The target is a pectinesterase inhibitor domain-containing protein from Linum tenue, and the sequence used here may be just one domain of it.

Target sequence: MEDLVGVSMKLTARNATRIVKRISRMLITRGAAMDPYCRHALGDCLELYADAKGELNDAAKDVFEYRDCFKANVEVSAAMDSASTCEDGFRERRYRSGHPLAVENEVFFRLTAVLLSFINMLHYN

The binder is a nanobody, numbered sequentially along its chain rather than by an antibody scheme.

Starting nanobody: QVKLQESGGGLVQPGESLTLSCAVSVRGGYIDEMGWYRQAPGKQREMVASINDFFNPLYLDSVKGRFTVSRDNTKNTVKLQMNSLKPEDTAIYYCNADIAEGLDSYDYWGQGTQVTVSS

Co-folded model of the target and the binder:
Amino acid sequence: MEDLVGVSMKLTARNATRIVKRISRMLITRGAAMDPYCRHALGDCLELYADAKGELNDAAKDVFEYRDCFKANVEVSAAMDSASTCEDGFRERRYRSGHPLAVENEVFFRLTAVLLSFINMLHYN
Amino acid sequence: QVKLQESGGGLVQPGESLTLSCAVSVRGGYIDEMGWYRQAPGKQREMVASINDFFNPLYLDSVKGRFTVSRDNTKNTVKLQMNSLKPEDTAIYYCNADIAEGLDSYDYWGQGTQVTVSS
Repeated sequence: MEDLVGVSMKLTARNATRIVKRISRMLITRGAAMDPYCRHALGDCLELYADAKGELNDAAKDVFEYRDCFKANVEVSAAMDSASTCEDGFRERRYRSGHPLAVENEVFFRLTAVLLSFINMLHYN
Repeated sequence: QVKLQESGGGLVQPGESLTLSCAVSVRGGYIDEMGWYRQAPGKQREMVASINDFFNPLYLDSVKGRFTVSRDNTKNTVKLQMNSLKPEDTAIYYCNADIAEGLDSYDYWGQGTQVTVSS
């Protein structure tokens, strides 16, 4: 079970890192031509995913160094909420479908859900 | 060790085309993003195009519609098709790869290839 948690944690944390770097590239390449609502929403998502990256790093320490699966569950749940909150930011405006992070938000949400399931199995043995 | 090998630069006339190619040698790493940056004399390096592992490209607005980035994950190669070249495209073009290592990823750079569009 620890091997599955380790692999899932690694993939999820790497996915968060990729999303942060991808958003940064969008903001750099699209510049002043980008719709102000899209730029604002991307900026919010950048902060949300940067926070999620930190939460996943902390969760890895809590599982493997401190054996605190309860705290790790809280941290991964907070990271999962970053994807939902980022998605909600786009849907509130006029980017209901085809917005630039729709796939990233869905994949990250699913990865955090799988990671939570594995952490919960480790907690129960 | 990561190595990036660029090819395809040269001297061309305005309106002509060039294809840049870059092969990435990596052992045990996963390539998250590949792309091309350029630096003209006296200017800062700027991102021209990038492409992620889902094949979704990003382009600098001034090259959109003229340049096409593509990647081949079997060969770990990124290409930049540059059409309708203008004198303002004159720069050193650098290959870039963002390679995953553990929970983080790191940018690696080629040595650059010169593209010159005569005025």

The site is mostly helical and rich in positive charge, with the target's Lys10, Arg14, Arg18, Lys21, Arg22 and Arg25 along one stretch and Lys53 nearby. At the outset, the nanobody meets it with all three CDR loops and framework residue Met47. Every structure and every effect on binding here is computed, not measured. Each step edits the baseline, meaning the best design so far.

Step 1 puts alanine in place of Pro57 in CDR2. Of the two designs, the better predicted binder is the baseline. The proline has no steady target contact, and the alanine only grazes the target's Arg22. Farther off, the binder's Leu103 loses its backbone hydrogen bond to the target's Thr17, and Asp104 its salt bridge to Lys53. Proline may help shape the loop, but the local contacts do not explain these distant losses.

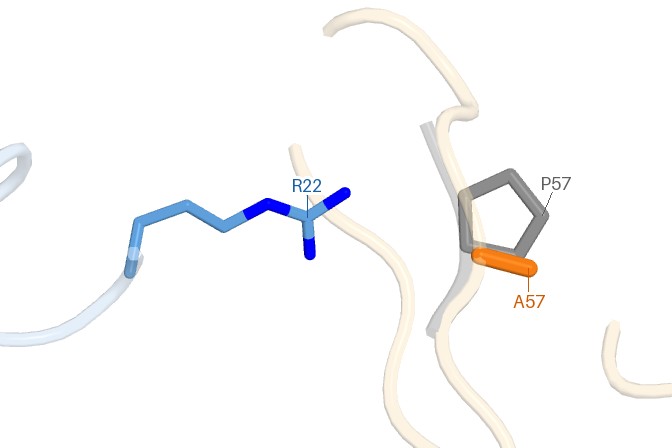
Alanine in place of Pro57 near the target's Arg22, with the old side chain gray, the new one orange and target residues blue. These views use one predicted model apiece and draw its polar contacts as dashes; the text follows the consensus of the predictions, so the two can differ.

Step 2 tries glutamine in place of Asn52 in CDR2 and glutamate in place of Asp98 in CDR3. In short, the prediction is much worse. In the baseline, Asn52 brushes the target's Arg22, while Asp98 forms salt bridges with Lys21 and Arg25. The variant cannot be placed with confidence. Each edit keeps the chemistry and adds a carbon, so reach may matter at either position.

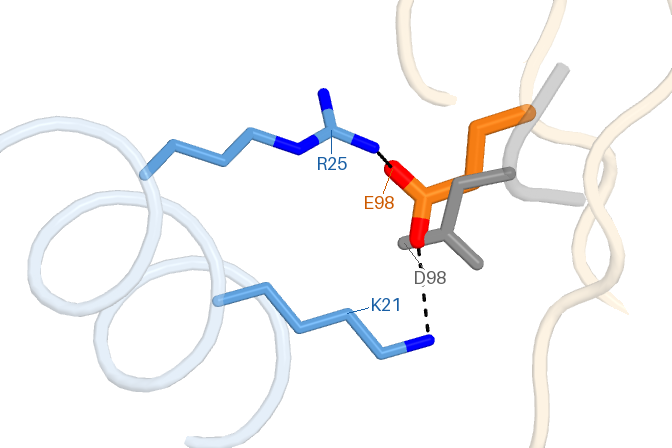
Glutamate in place of Asp98, with the target's Lys21 and Arg25.

Step 3 puts asparagine in place of Pro57 and glycine in place of Asp98. Relative to the baseline, this makes the nanobody a far poorer predicted binder. No reliable pose emerges. Glycine removes the carboxylate that pairs with the target's Lys21 and Arg25, a plausible cost, though losing the proline may also contribute.

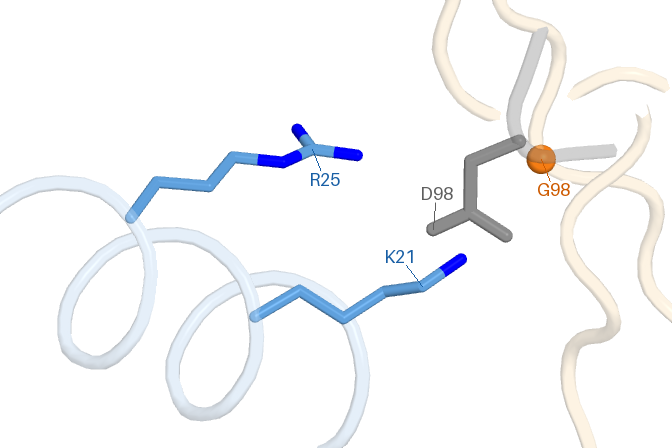
Glycine in place of Asp98, with the target's Lys21 and Arg25.

Step 4 edits CDR3, with glycine in place of Ala100 and tyrosine in place of Leu103. The pair greatly enhances predicted affinity. Position 100 only skims the target's Arg14, before and after. Leu103 packs against the target's Lys10 and Ala13 and bonds to Thr17 through its backbone; the tyrosine gives up that bond but extends the packing to Met9 and Ala60. The ring probably covers this largely nonpolar patch more fully, and glycine may help the loop bend, though their shares cannot be separated. Both edits enter the baseline.

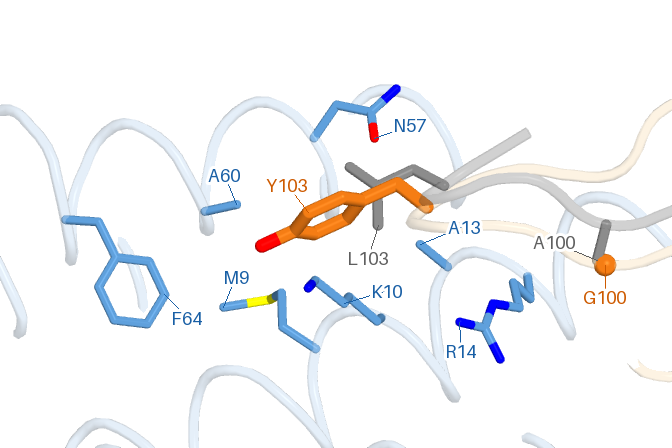
Tyrosine in place of Leu103 and glycine in place of Ala100, with target residues including Met9, Lys10, Ala13, Arg14 and Ala60.

Step 5 introduces tyrosine in place of Asn52 and tyrosine in place of Asp104. Judged against the baseline, the computed effect on binding is a large reduction. Asn52 now rests against the target's Arg22, and Asp104 has a hydrogen bond to Thr17 and a salt bridge to Lys53. The variant's position is uncertain. Either ring might crowd its neighbors, and tyrosine cannot supply the charge that complements Lys53.

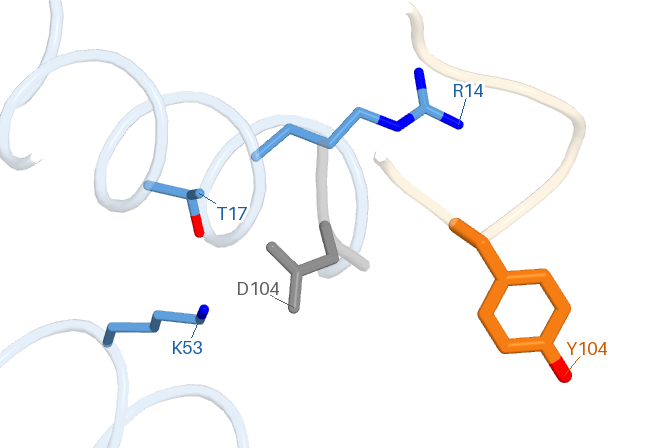
Tyrosine in place of Asp104, laid onto the earlier design's pose, with the target's Arg14, Thr17 and Lys53.

Step 6 puts histidine in place of Asp107 in CDR3. The predicted effect on binding is negative. The aspartate forms salt bridges with the target's Lys21 and Arg25, whereas the mostly uncharged histidine merely lies against Lys21. The binder's Asp98 and Ser105 also lose their salt bridge and side-chain hydrogen bond, respectively, to that lysine. The acid seems to support a wider polar network.

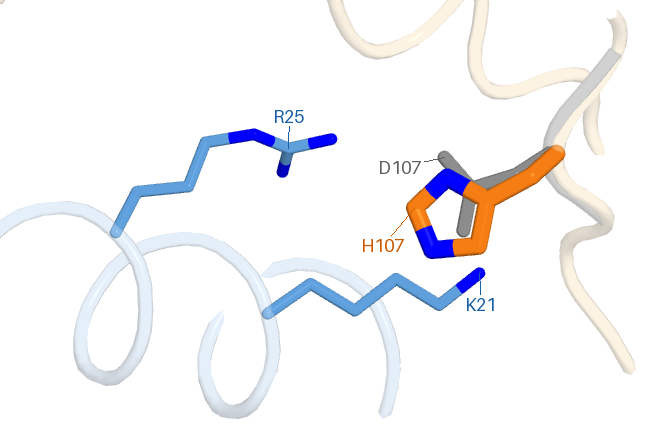
Histidine in place of Asp107, with the target's Lys21 and Arg25.

Step 7 edits CDR2, with tyrosine in place of Phe54 and glutamate in place of Pro57. Between baseline and variant, neither is clearly the better predicted binder. Either ring at 54 packs against the target's Val103. The glutamate, like the proline, hardly reaches the target's Arg22 and forms no salt bridge, although the binder's Asn56 gains a hydrogen bond to that arginine. The baseline stays.

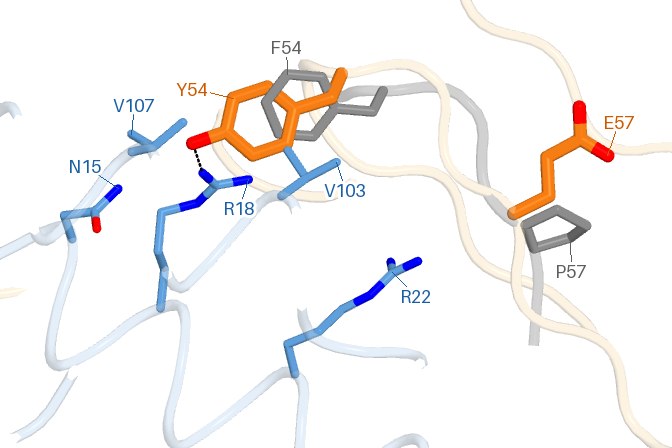
Tyrosine in place of Phe54 and glutamate in place of Pro57, with target residues including Arg18, Arg22 and Val103.

Step 8 puts glutamine in place of Glu33 in CDR1 and aspartate in place of Ser50 in CDR2. Summed up briefly, modelled binding is far worse. Glu33 packs and forms salt bridges with the target's Arg22 and Arg25; glutamine keeps only a faint touch on Arg25. Asp50 takes over the salt bridges, where serine had little contact. The binder's Tyr37, Phe54 and Phe55 gain contacts, but Asp53 loses its salt bridge to the target's Arg18, and Asn52 and Leu58 lose packing. Moving the charge appears to shift the fit, so pairing with the same arginines is not enough.

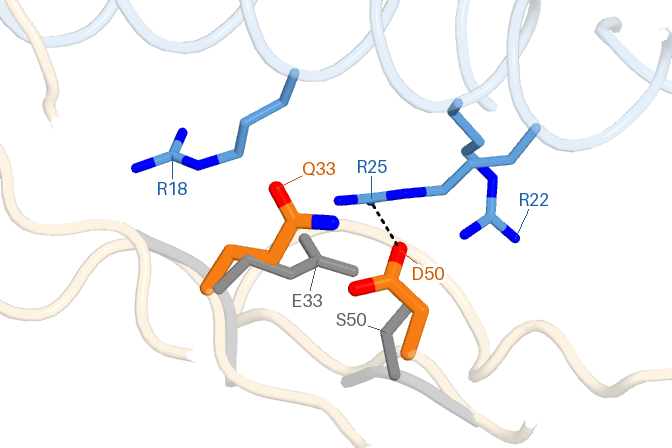
Glutamine in place of Glu33 and aspartate in place of Ser50, with the old binder laid onto the new pose beside the target's Arg18, Arg22 and Arg25.

Step 9 tries tryptophan in place of Tyr103 and arginine in place of Ser105. These edits make the nanobody a much poorer binder than the baseline in the prediction. Tyr103 covers the patch around the target's Met9, and Ser105 hydrogen bonds to Lys21, but the variant finds no dependable pose. Tryptophan may be too bulky, or the arginine may be repelled by the surrounding positive charge.

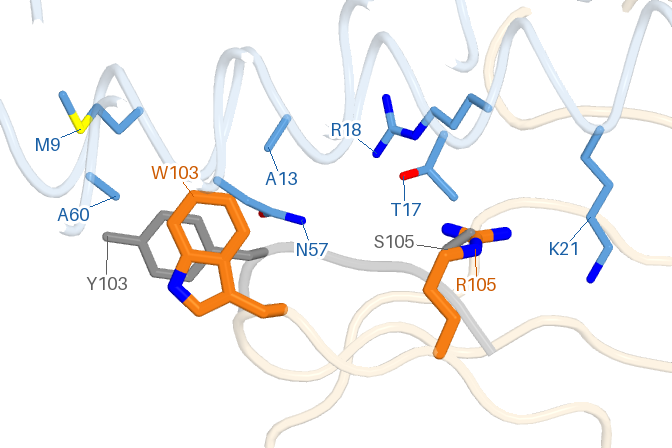
Tryptophan in place of Tyr103 and arginine in place of Ser105, with target residues including Met9, Ala13, Arg18, Lys21 and Ala60.

Step 10 puts glutamine in place of Asn56 and glycine in place of Asp104. The pair reduces predicted affinity. Position 56 keeps its backbone hydrogen bond to the target's Arg22. Glycine gives up the aspartate's links to the target's Thr17 and Lys53 and only grazes Arg14, while the binder's Asp98 stops packing against Lys21. The missing carboxylate is the likelier cause, though it is not tested alone.

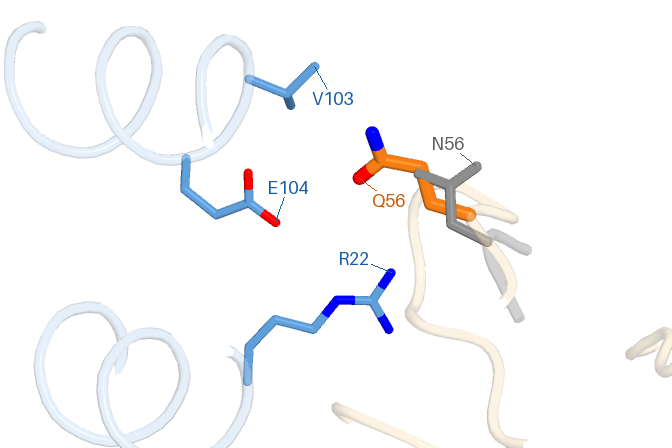
Glutamine in place of Asn56, with the target's Arg22, Val103 and Glu104.

Step 11 puts arginine in place of Asn52 and serine in place of Phe54. Against the baseline, the expected effect on binding is a steep reduction. Position 52 trades packing on the target's Arg22 for packing on Arg18, bringing like charges close together. Serine loses the ring's contact with the target's Val103. The binder's Asp53 and Asp98 also lose salt bridges to Arg18 and Arg25, respectively. Repulsion and lost hydrophobic contact could both contribute.

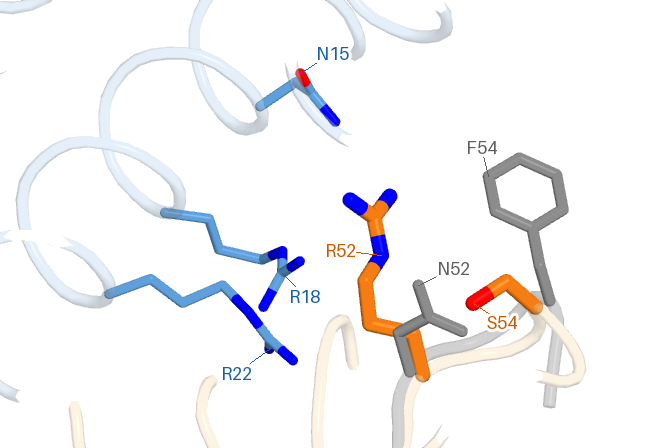
Arginine in place of Asn52 and serine in place of Phe54, with the old binder laid onto the new pose beside the target's Asn15, Arg18 and Arg22.

Step 12 brings phenylalanine in place of Ile51 in CDR2 and leucine in place of Tyr106 in CDR3. The computed effect on binding is strongly negative. The original residues have only marginal contact with the target's Arg22 and Lys21, respectively, yet the variant cannot be placed reliably. The contacts do not explain this; one or both residues may support the nanobody's own structure.

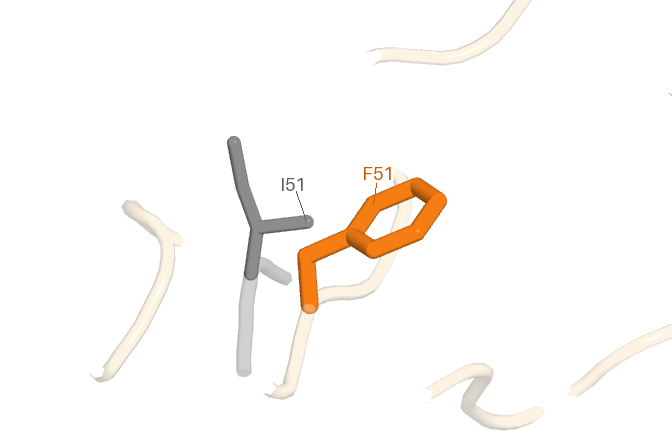
Phenylalanine in place of Ile51, with no target residue close enough to be drawn.

Step 13 puts aspartate in place of Glu33 and tyrosine in place of Gly102. Of the two designs, the baseline is by far the better predicted binder. Glu33 reaches the target's Arg22 and Arg25, and Gly102 bonds to Arg14 through its backbone. The variant has no trustworthy pose. The shorter acid may fall short of the arginines, or a ring may not fit the CDR3 loop at 102.

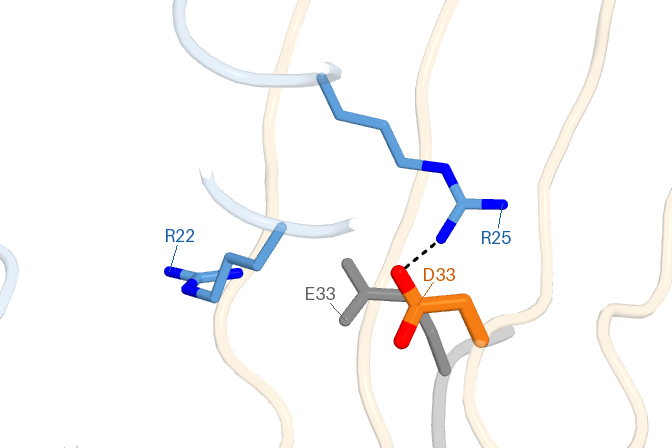
Aspartate in place of Glu33, with the target's Arg22 and Arg25.

Step 14 tries serine in place of Tyr59 in CDR2 and aspartate in place of Tyr103. In brief, predicted binding is much worse. Tyr59 only skims the target's Thr29, whereas Tyr103 lies across Met9, Lys10, Ala13 and Ala60. No convincing pose results. A short, charged side chain probably suits that nonpolar patch poorly despite the nearby lysine, though the serine may share the blame.

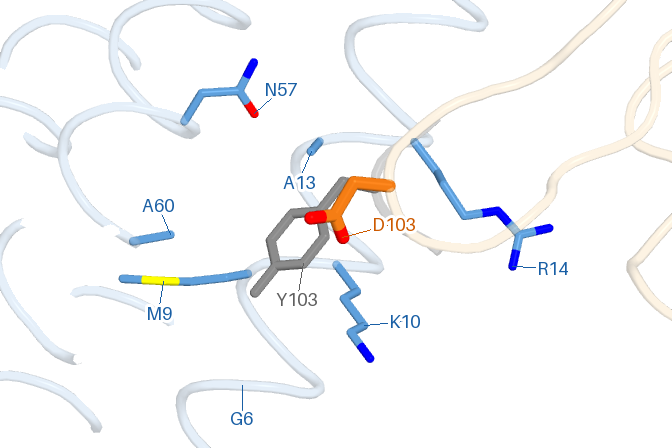
Aspartate in place of Tyr103, with target residues including Met9, Lys10, Ala13 and Ala60.

Step 15 puts glutamate in place of Pro57 and aspartate in place of Gly102. Relative to the baseline, this gives a poorer predicted binder. Position 57 again hardly contacts the target's Arg22. Asp102 gains a salt bridge to the target's Lys10 but lacks the glycine's backbone hydrogen bond to Arg14. Together with step 13, this suggests that the loop prefers no side chain at 102, although neither step isolates the edit.

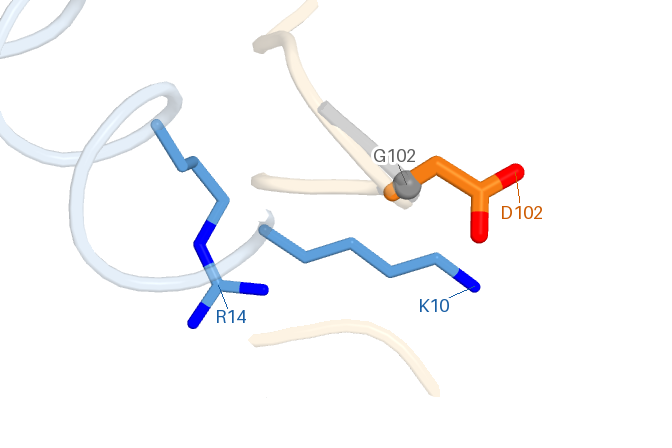
Aspartate in place of Gly102, with the target's Lys10 and Arg14.

Step 16 puts tyrosine in place of Phe54 and valine in place of Ser105. The pair enhances predicted affinity. The ring at 54 stays against the target's Val103. Valine exchanges the serine's hydrogen bonds to the target's Lys21 for packing against Arg14, Thr17 and Lys21. The gain comes even though the binder's Asp98 and Asp107 lose their salt bridges to Lys21, and Tyr103 slips off Ala13. Arginine and lysine have long hydrocarbon stems, which valine may cover well. Since Tyr54 was part of a neutral pair in step 7, valine is the likelier contributor, but this is not proven. Both edits join the baseline.

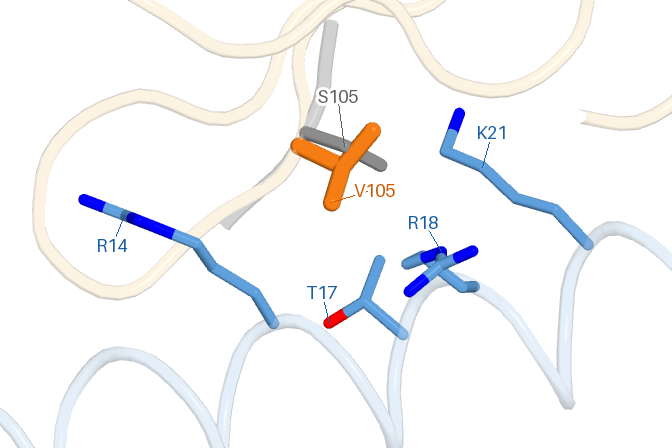
Valine in place of Ser105, with the target's Arg14, Thr17, Arg18 and Lys21.

Step 17 puts tyrosine in place of Asp32 in CDR1. Judged against the baseline, the modelled effect on binding is an improvement. The aspartate packs against the target's Arg18 and forms a salt bridge with it; the tyrosine gives up the charge pairing and packs against both Arg14 and Arg18. The binder's Asn96 gains a hydrogen bond to the target's Arg25 as Glu33 loses its salt bridge there. Aromatic rings stack well with arginine, and the broader contact apparently outweighs the lost charge. This edit is carried forward.

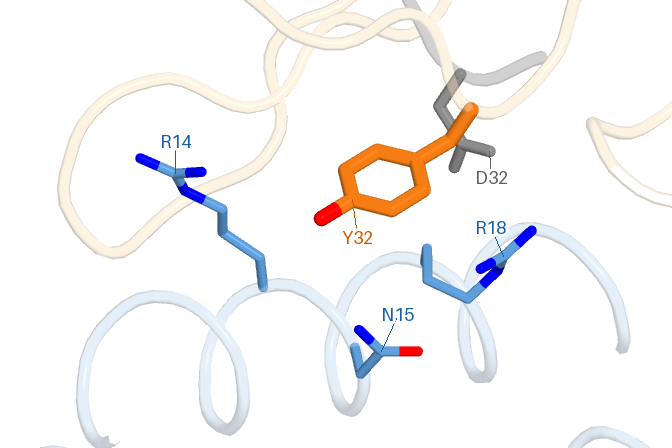
Tyrosine in place of Asp32, with the target's Arg14, Asn15 and Arg18.

Step 18 puts glutamate in place of Pro57 and glutamate in place of Val105. The predicted effect on binding is sharply negative. Glu57 remains at the fringe of the target's Arg22. Glu105 lies against the target's Arg14 and Arg18 without a salt bridge, abandoning the valine's contacts with Thr17 and Lys21. The binder's Tyr32, Glu33 and Asp107 gain polar contacts, but Asn96 loses its bond to the target's Arg25, and Tyr103 comes away from Met9 and Ala60. The new polar contacts seem not to repay the lost packing, though neither glutamate is tested alone.

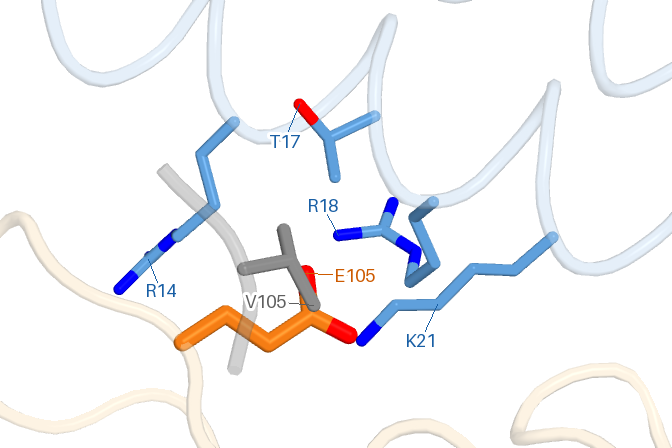
Glutamate in place of Val105, with the target's Arg14, Thr17, Arg18 and Lys21.

The best design overall comes from step 17 and carries Tyr32, Tyr54, Gly100, Tyr103 and Val105. It is predicted to bind far better than the starting nanobody, with a confidently modelled interface.

Final nanobody: QVKLQESGGGLVQPGESLTLSCAVSVRGGYIYEMGWYRQAPGKQREMVASINDYFNPLYLDSVKGRFTVSRDNTKNTVKLQMNSLKPEDTAIYYCNADIGEGYDVYDYWGQGTQVTVSS

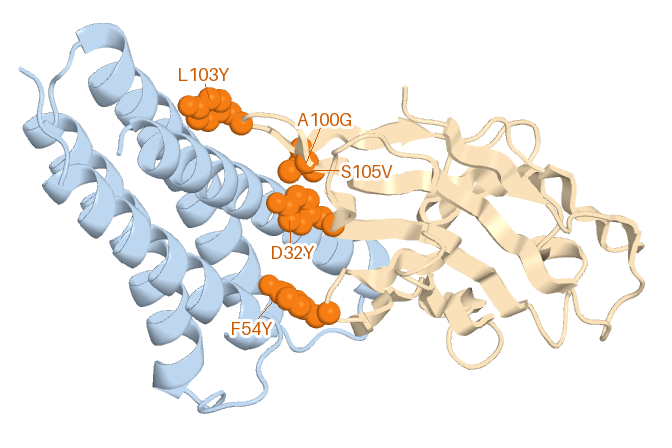
The whole final complex, with the target pale blue, the binder pale orange and the side chains that differ from the start as orange spheres.

For this target, the predictions favor well-placed acids combined with aromatic and nonpolar packing. The binder's acids are Glu33 at the target's Arg22, Asp53 at Arg18, Asp98 at Arg25, and Asp104 at Thr17 and Lys53. Asp107 also looks worth keeping, although its salt bridges are absent from the final model. The packing comes from the binder's Tyr103 on the target's Met9, Lys10 and Ala60, Val105 on Arg14, Thr17 and Lys21, Tyr32 on Arg14 and Arg18, and a ring at 54 on Val103. The binder's Met47 and Leu58, never varied, cover the region around the target's Arg25.

The predictions also favor keeping the binder's Asn52 and Gly102 small, and leaving Ile51, Pro57 and Tyr106 alone. They disfavor adding arginine near this basic face, resizing or moving the established acids, and putting charge at 103 or 105, though most of that evidence comes from paired edits. An extra acid is no sure gain on this positive surface: in places, covering its arginines and lysines appears to serve better than pairing with their charges.